The binder covered a helical face of a bacterial four-helix bundle protein, where exposed leucine, isoleucine and valine side chains lay among charged and polar ones. The structures and binding effects described here all came from computation rather than experiment.

Target sequence: MQTNPRKKFRFRQFRVYKDARKFAQELKEFSKKKFPKEEVFGLKSQLWRALDSIILNIAEGSDRGTDKDFALFLNRSHTSLNEVVACLDVALDNHYITLEENQIYILKAVDLADQLTAFRESLLKNPTK

Starting sequence of the 63-residue minibinder: MPNRTPEQNTRIAYGLAQAVMAVRSGTMPIEEAERLLALFRDNPDHESFARVLRRVRRRLARQ

Folding the sequences together gives this model.
């Protein structure tokens, strides 16, 4: 979608949106390789739903009527990211992934969380709506 | 050209992540983690970890 005078779907250009999509793709492929088949409708499904929710809340919030509403949706993305981290810890506890793998992805989650926080703070400090 | 394996890249990424987390918890000087990241700019996870560390640097500068 173009970002010219019609400016539809501007969220597609946000760095946090692009990074959330990359993070979700990486973790979905990782979980396909590491999680056992019995988790297809368990932990893996929970992880995938939470990853998608991060992305979808950024998109939905970007077209809300006020920056305050947008900030609320970014907080929902952050909440879903917390769920992802919890899924990674459960995967570690069940020995599906190594400590190394868990810690690498947790730090990537921290990066994404920091971006969400910075974006939300910017909206609340400098509202345009 | 260095031809690191995916396993070598993962071990390096873990070491970098440990360093960044140690800085965040106050158990390692930020300059040490910055030096380590500089040595491994070619690691696939470098940019994400560097962003985290830059945010810590900015927070410290405000104190």

The binder's first helix lay against target Glu100, Gln103, Ile104 and Leu107. Its third helix also met Leu107, along with neighbouring Val110, and formed salt bridges with target Asp19, Lys108, Asp111 and Asp114. Each variant was made from, and compared with, the best design up to that point, called the working design.

## Variant 1: Ser48→Ala

Binder Ser48, in the third helix, only grazed target Lys108 and Asp111. Replacing it with alanine was predicted to weaken binding. Ala48 rested against Asp111, and the contacts did not explain the decline. The starting design was retained.

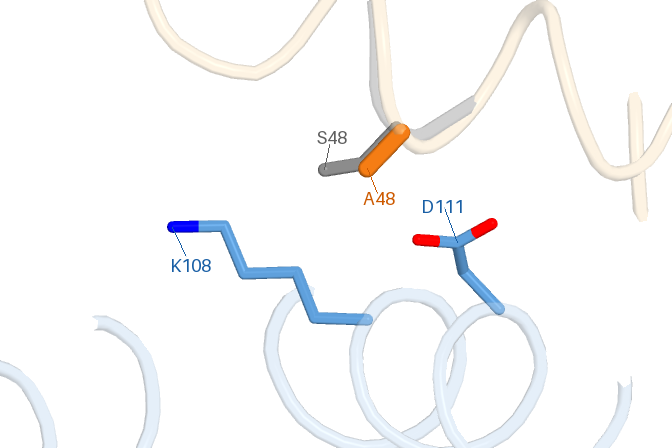
Ser48→Ala beside target Lys108 and Asp111, with the old side chain in gray, the new one in orange and target residues in blue. Only one of the repeated predictions is pictured each time, with dashes for its possible hydrogen bonds; some don't hold up in repeat predictions, and the text doesn't count them.

## Variant 2: Ala17→Val

In the first helix, binder Ala17 touched target Leu107. The predicted effect of valine was positive, and this became the working design. Val17 reached Gln103 and Ile104 as well as Leu107, although binder Met21 lost its contact with Leu107. The branched side chain probably covered this largely nonpolar patch more fully.

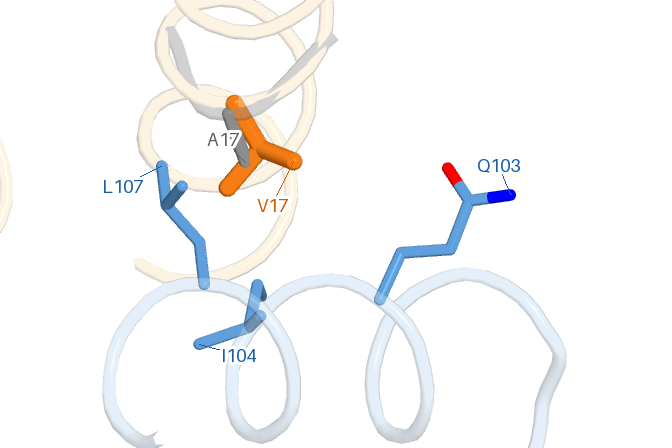
Ala17→Val with target Gln103, Ile104 and Leu107.

## Variant 3: Val17→Ala + Leu39→Glu

Binder Val17 lay against target Gln103, Ile104 and Leu107, while Leu39, in the second helix, had no stable contact with the target. The pair was predicted to be neutral and was not kept. Ala17 touched only Leu107, Glu39 stayed off the interface, and binder Phe49 picked up Ile104. Either that contact or the glutamate may have offset the loss of valine.

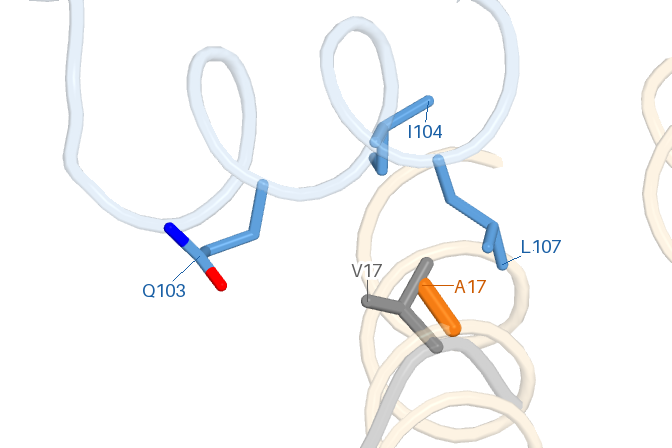
Val17→Ala with target Gln103, Ile104 and Leu107.

## Variant 4: Val23→Ala + Ser48→Ala

Binder Val23, in the first helix, made no lasting target contact, and Ser48 now rested on target Asp111. Together the edits were predicted to be beneficial, and both were carried forward. Ala23 remained clear of the target and Ala48 still met Asp111, so the contacts offered no explanation. Ser48→Ala alone had been unfavorable before Val17 was present, so the gain could have come from Ala23, the combination or the changed background.

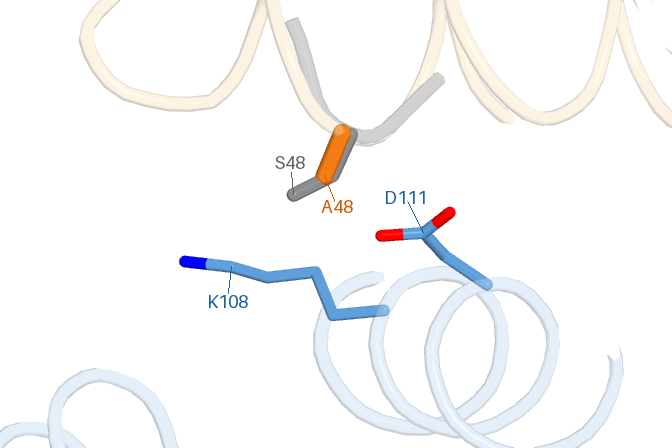
Ser48→Ala with target Lys108 and Asp111.

## Variant 5: Phe49→Ile

Binder Phe49, in the third helix, pressed against target Leu107. Isoleucine was predicted to weaken binding greatly and was rejected. Ile49 made no consistent target contact, and binder Val20, Ala48 and Val52 lost their contacts with target Leu107, Asp111 and Val110, respectively. The aromatic ring may have supported the packing of both helices in a way that a shorter, branched side chain could not.

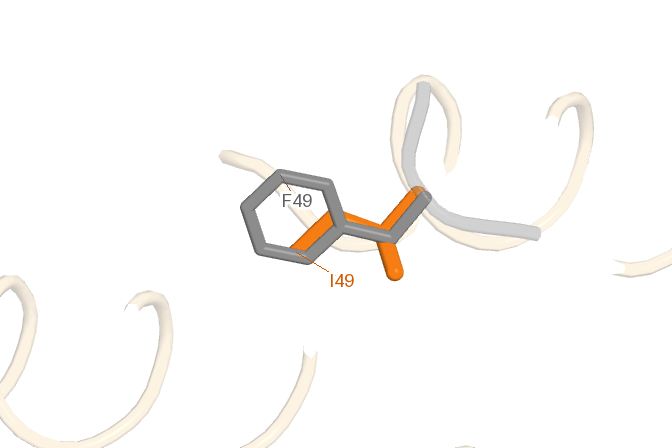
Phe49→Ile, with the two binders superimposed and no target residue near enough to draw.

## Variant 6: Ala48→Lys + Arg55→Tyr

Binder Ala48 touched target Asp111, while Arg55, farther along the third helix, formed a salt bridge with Asp111 and lay against Asp114. The predicted effect was strongly negative, and the working design stood. The binder adopted a different pose, in which neither new residue held a target contact. Crowding at position 48, loss of the arginine's charge, or both could have been responsible.

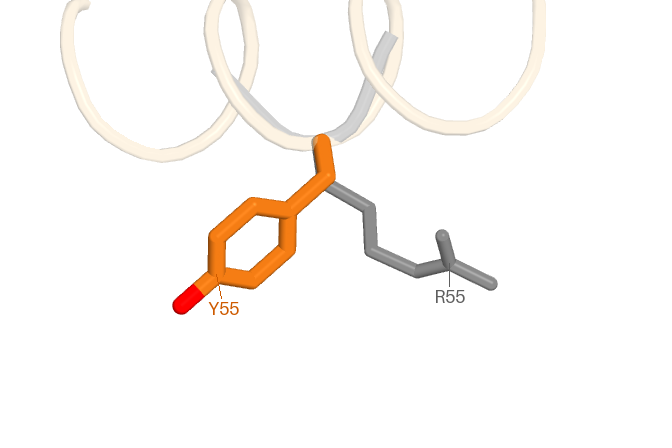
Arg55→Tyr, with the two binders superimposed and no target residue near enough to draw.

## Variant 7: Gln8→Glu + Glu47→Asp

Neither binder Gln8, in the first helix, nor Glu47, in the third, had a persistent target contact. This variant was predicted to strengthen binding and became the working design. The new residues also stayed off the interface. An effect on the binder's charge or helix stability was possible, but the contacts revealed no cause, and the edits were not tested separately.

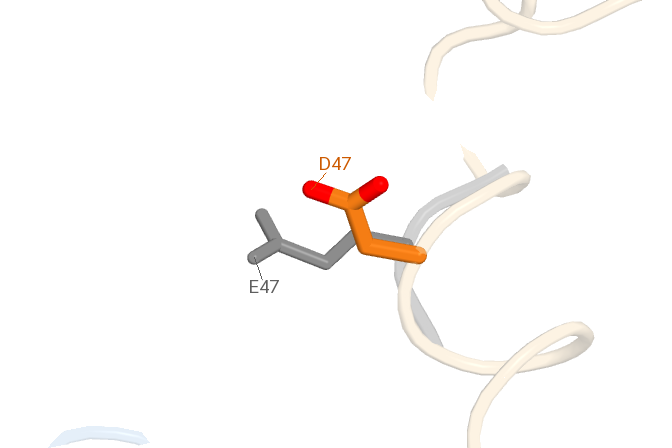
Glu47→Asp, with no target residue near enough to draw.

## Variant 8: Thr10→Trp + Arg51→Val

Binder Thr10, in the first helix, brushed target Ile104. Arg51, in the third, formed salt bridges with target Asp19 and Asp111. The combination was predicted to be highly deleterious and was discarded. No reliable binding arrangement emerged. Valine could not have replaced the arginine's charge pairing, although the bulky tryptophan may also have interfered.

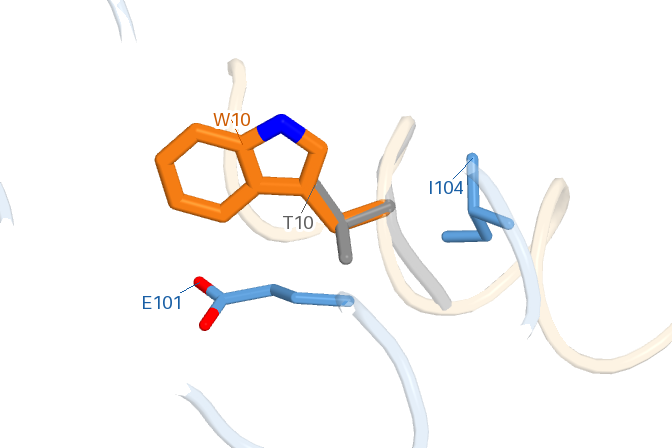
Thr10→Trp, overlaid on the working design's pose, with target Glu101 and Ile104.

## Variant 9: Asp45→Phe

At the start of the third helix, binder Asp45 formed a salt bridge with target Lys108, while also lying near the like charge of target Glu26. Phenylalanine had a large negative predicted effect and was not adopted. It contacted target Ile104, Tyr105 and Lys108, and binder Ala48 and Phe49 gained contacts with Lys108 and Ile104, respectively. The extra packing apparently could not make up for the lost salt bridge or the aspartate's possible role in capping the helix.

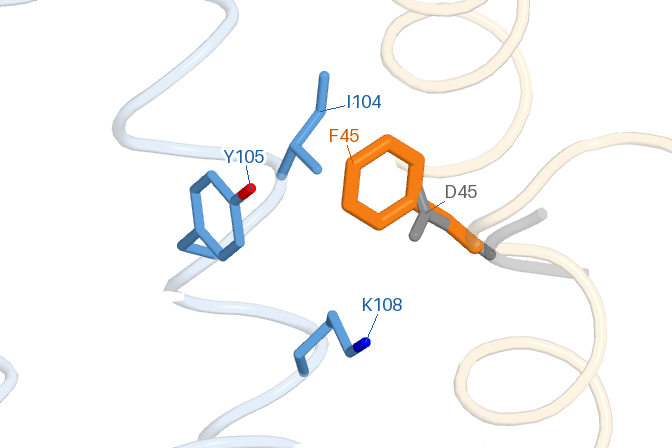
Asp45→Phe with target Ile104, Tyr105 and Lys108.

## Variant 10: Tyr14→Leu + Asp45→Tyr

Binder Tyr14, in the first helix, covered target Glu100 and Gln103, and Asp45 paired with target Lys108. Replacing both was predicted to weaken binding severely, so neither edit was kept. The model could not place the binder with confidence. The result echoed the previous aromatic replacement of Asp45, leaving the contribution of Leu14 unknown.

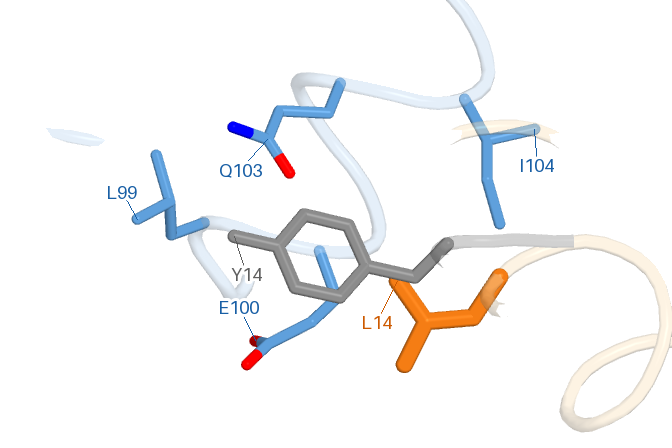
Tyr14→Leu with target Leu99, Glu100, Gln103 and Ile104.

## Variant 11: Arg24→Tyr + Arg55→Lys

Binder Arg24, in the first helix, just reached target Val110, and Arg55 now formed its salt bridge with target Asp114. The predicted effect was negative, leaving the working design unchanged. Tyr24 had no stable target contact, and Lys55 touched Asp114 without a salt bridge, while binder Phe49 gained target Lys108. Arginine's longer reach may have suited Asp114 better, though the edit at position 24 could also have mattered.

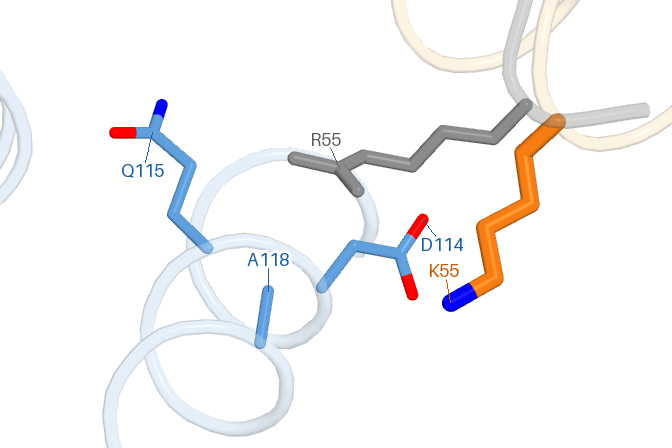
Arg55→Lys with target Asp114, Gln115 and Ala118.

## Variant 12: Arg24→Val + Arg51→Phe

Binder Arg24 skimmed target Val110, whereas Arg51 bridged target Asp19 and Asp111. These edits were predicted to be strongly deleterious and were dropped. Once again, a variant lacking Arg51 had no dependable pose. This suggested that the acidic pair needed a positive partner, although Arg51 was never changed alone.

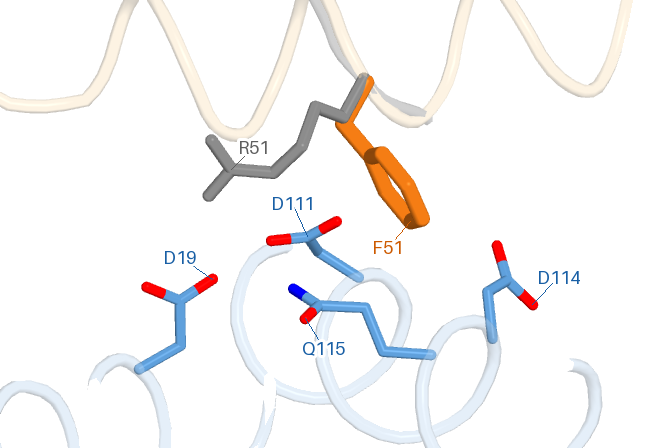
Arg51→Phe, overlaid on the working design's pose, with target Asp19, Asp111, Asp114 and Gln115.

## Variant 13: Val52→Ile

Binder Val52, in the third helix, nestled against target Leu107, Val110 and Asp111. Isoleucine was predicted to be roughly neutral, and valine stayed. Ile52 kept Leu107 and Asp111 but not Val110. Binder Met21 and Arg24 gained contacts, including a salt bridge from Arg24 to target Asp114, while binder Asp45, Ala48 and Arg51 lost packing. The larger side chain seemed to redistribute contacts without a net gain.

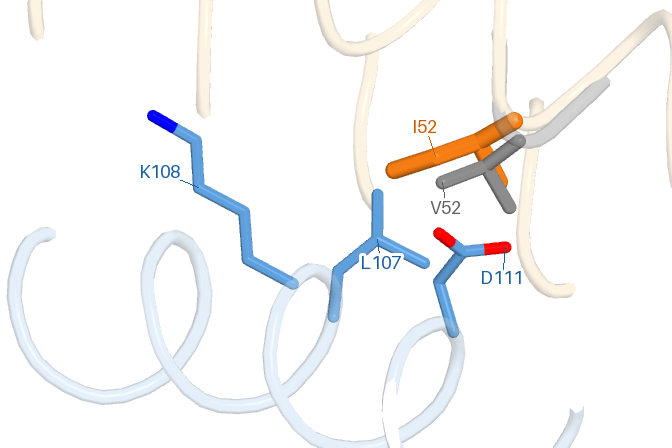
Val52→Ile, with the two binders superimposed, beside target Leu107, Lys108 and Asp111.

## Variant 14: Val52→Gly

This edit removed the binder side chain that met target Leu107, Val110 and Asp111. It was predicted to weaken binding and was set aside. Gly52 scarcely reached Asp111, and binder Ala48 and Arg51 lost their hold on that residue. New salt bridges, from binder Arg24 to target Asp114 and binder Arg55 to target Asp19, apparently did not compensate. Glycine probably left a gap and made the helix more flexible.

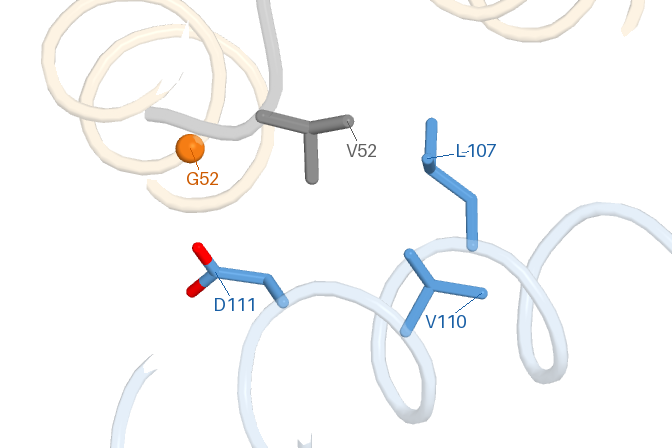
Val52→Gly with target Leu107, Val110 and Asp111.

## Variant 15: Thr10→Arg + Arg55→Ser

Binder Thr10 lightly touched target Ile104, and Arg55 paired with target Asp114. The variant was predicted to be deleterious and was not retained. Arg10 made only glancing contact with target Glu101 and Ile104, as did Ser55 with Asp114. The missing salt bridge was a plausible cause, though Arg10 could have contributed.

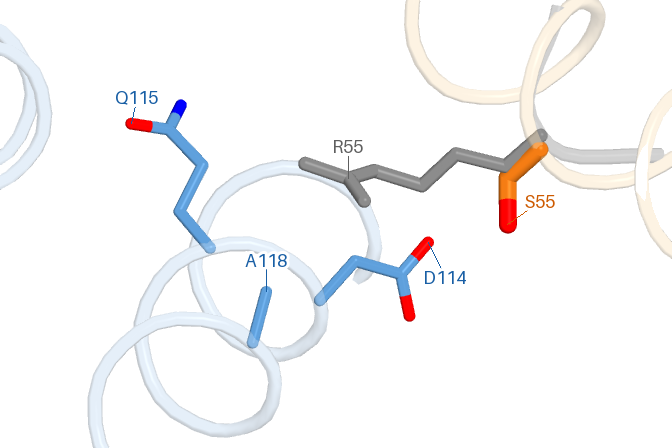
Arg55→Ser with target Asp114, Gln115 and Ala118.

## Variant 16: Val20→Ala + Phe49→Met

Binder Val20 and Phe49 met target Leu107 from the first and third helices. Changing both had a strongly negative predicted effect, and the working design remained. Met49 still contacted Leu107, but Ala20 hardly did. Binder Met21 and Arg24 gained packing, while binder Ala48 lost target Asp111 and binder Val52 lost target Val110. Either edit may have loosened the fit around Leu107.

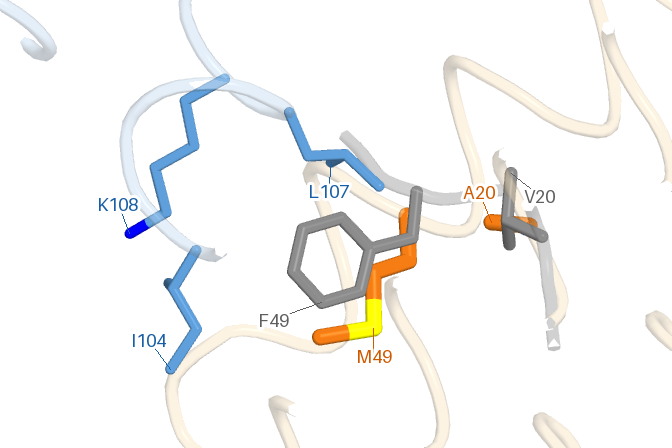
Val20→Ala + Phe49→Met with target Ile104, Leu107 and Lys108.

## Variant 17: Val17→Thr + Phe49→Ile

Binder Val17 spanned target Gln103, Ile104 and Leu107, and Phe49 shared Leu107. The pair was predicted to weaken binding sharply and was rejected. Both new residues touched Leu107, but Thr17 missed Gln103 and Ile104. Despite some gains elsewhere, binder Ala48 and Arg51 stopped packing against target Asp111, and binder Val52 left target Val110. Phe49→Ile alone had already brought a large predicted loss, so the cost of the more polar threonine was uncertain.

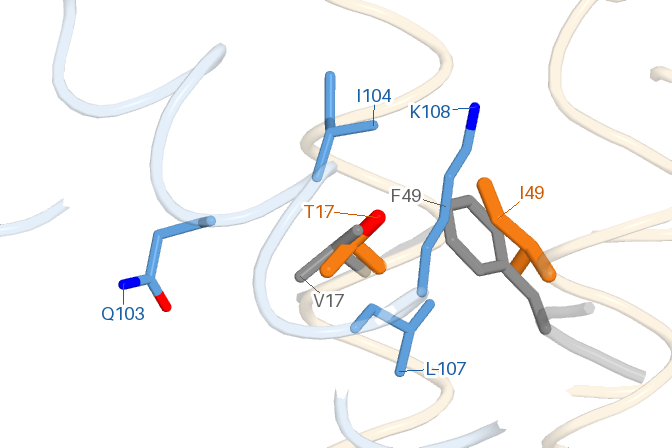
Val17→Thr + Phe49→Ile with target Gln103, Ile104, Leu107 and Lys108.

## Variant 18: Ala48→Leu

Binder Ala48 sat against target Asp111. Leucine was predicted to be highly deleterious and was not kept. Leu48 contacted target Leu107, Lys108 and Asp111, and binder Met21 and Arg24 gained contacts, but binder Asp45 no longer packed against Lys108, nor Val52 against target Val110. The larger side chain probably shifted the third helix, consistent with the earlier variant carrying Lys48.

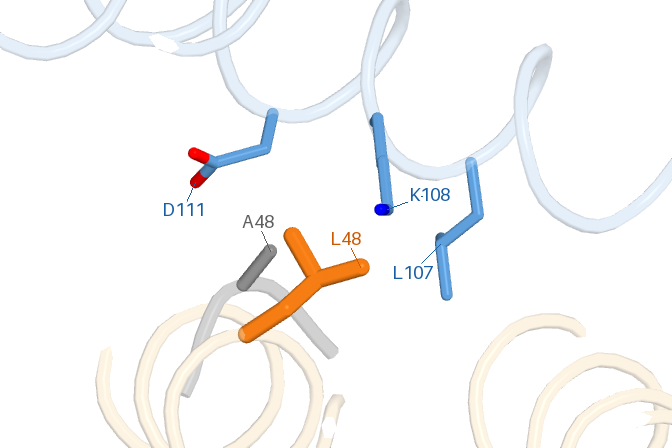
Ala48→Leu with target Leu107, Lys108 and Asp111.

## The final design and the target's preferences

The best design overall was variant 7, carrying Gln8→Glu + Ala17→Val + Val23→Ala + Glu47→Asp + Ser48→Ala. It was predicted to bind far better than the starting design, with a confidently modelled interface.

Final sequence: MPNRTPEENTRIAYGLVQAVMAARSGTMPIEEAERLLALFRDNPDHDAFARVLRRVRRRLARQ

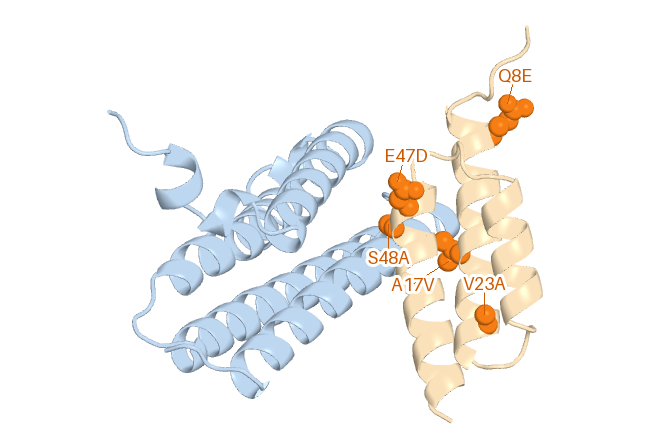
The final complex, with the target in pale blue, the binder in pale orange and side chains that differ from the start as orange spheres.

The predictions favored a close nonpolar fit around target Leu107, supplied by binder Val17, Val20, Phe49 and Val52. Phenylalanine was preferred at position 49, and position 52 accepted valine or isoleucine but suffered with glycine. Valine improved on alanine at position 17, although a paired reversion was neutral. Binder Ala13 and Tyr14 extended the interface over target Ile104, Glu100 and Gln103, but neither was tested alone.

Around this center, the predictions favored complementary charges: binder Asp45 for target Lys108, Arg51 for target Asp19 and Asp111, and Arg55 for target Asp114, with the evidence for both arginines coming from paired edits. They argued against bulk at position 48, where alanine or serine fitted beside Asp111, and against trading salt bridges for aromatic packing, even when the larger side chain touched more of the target.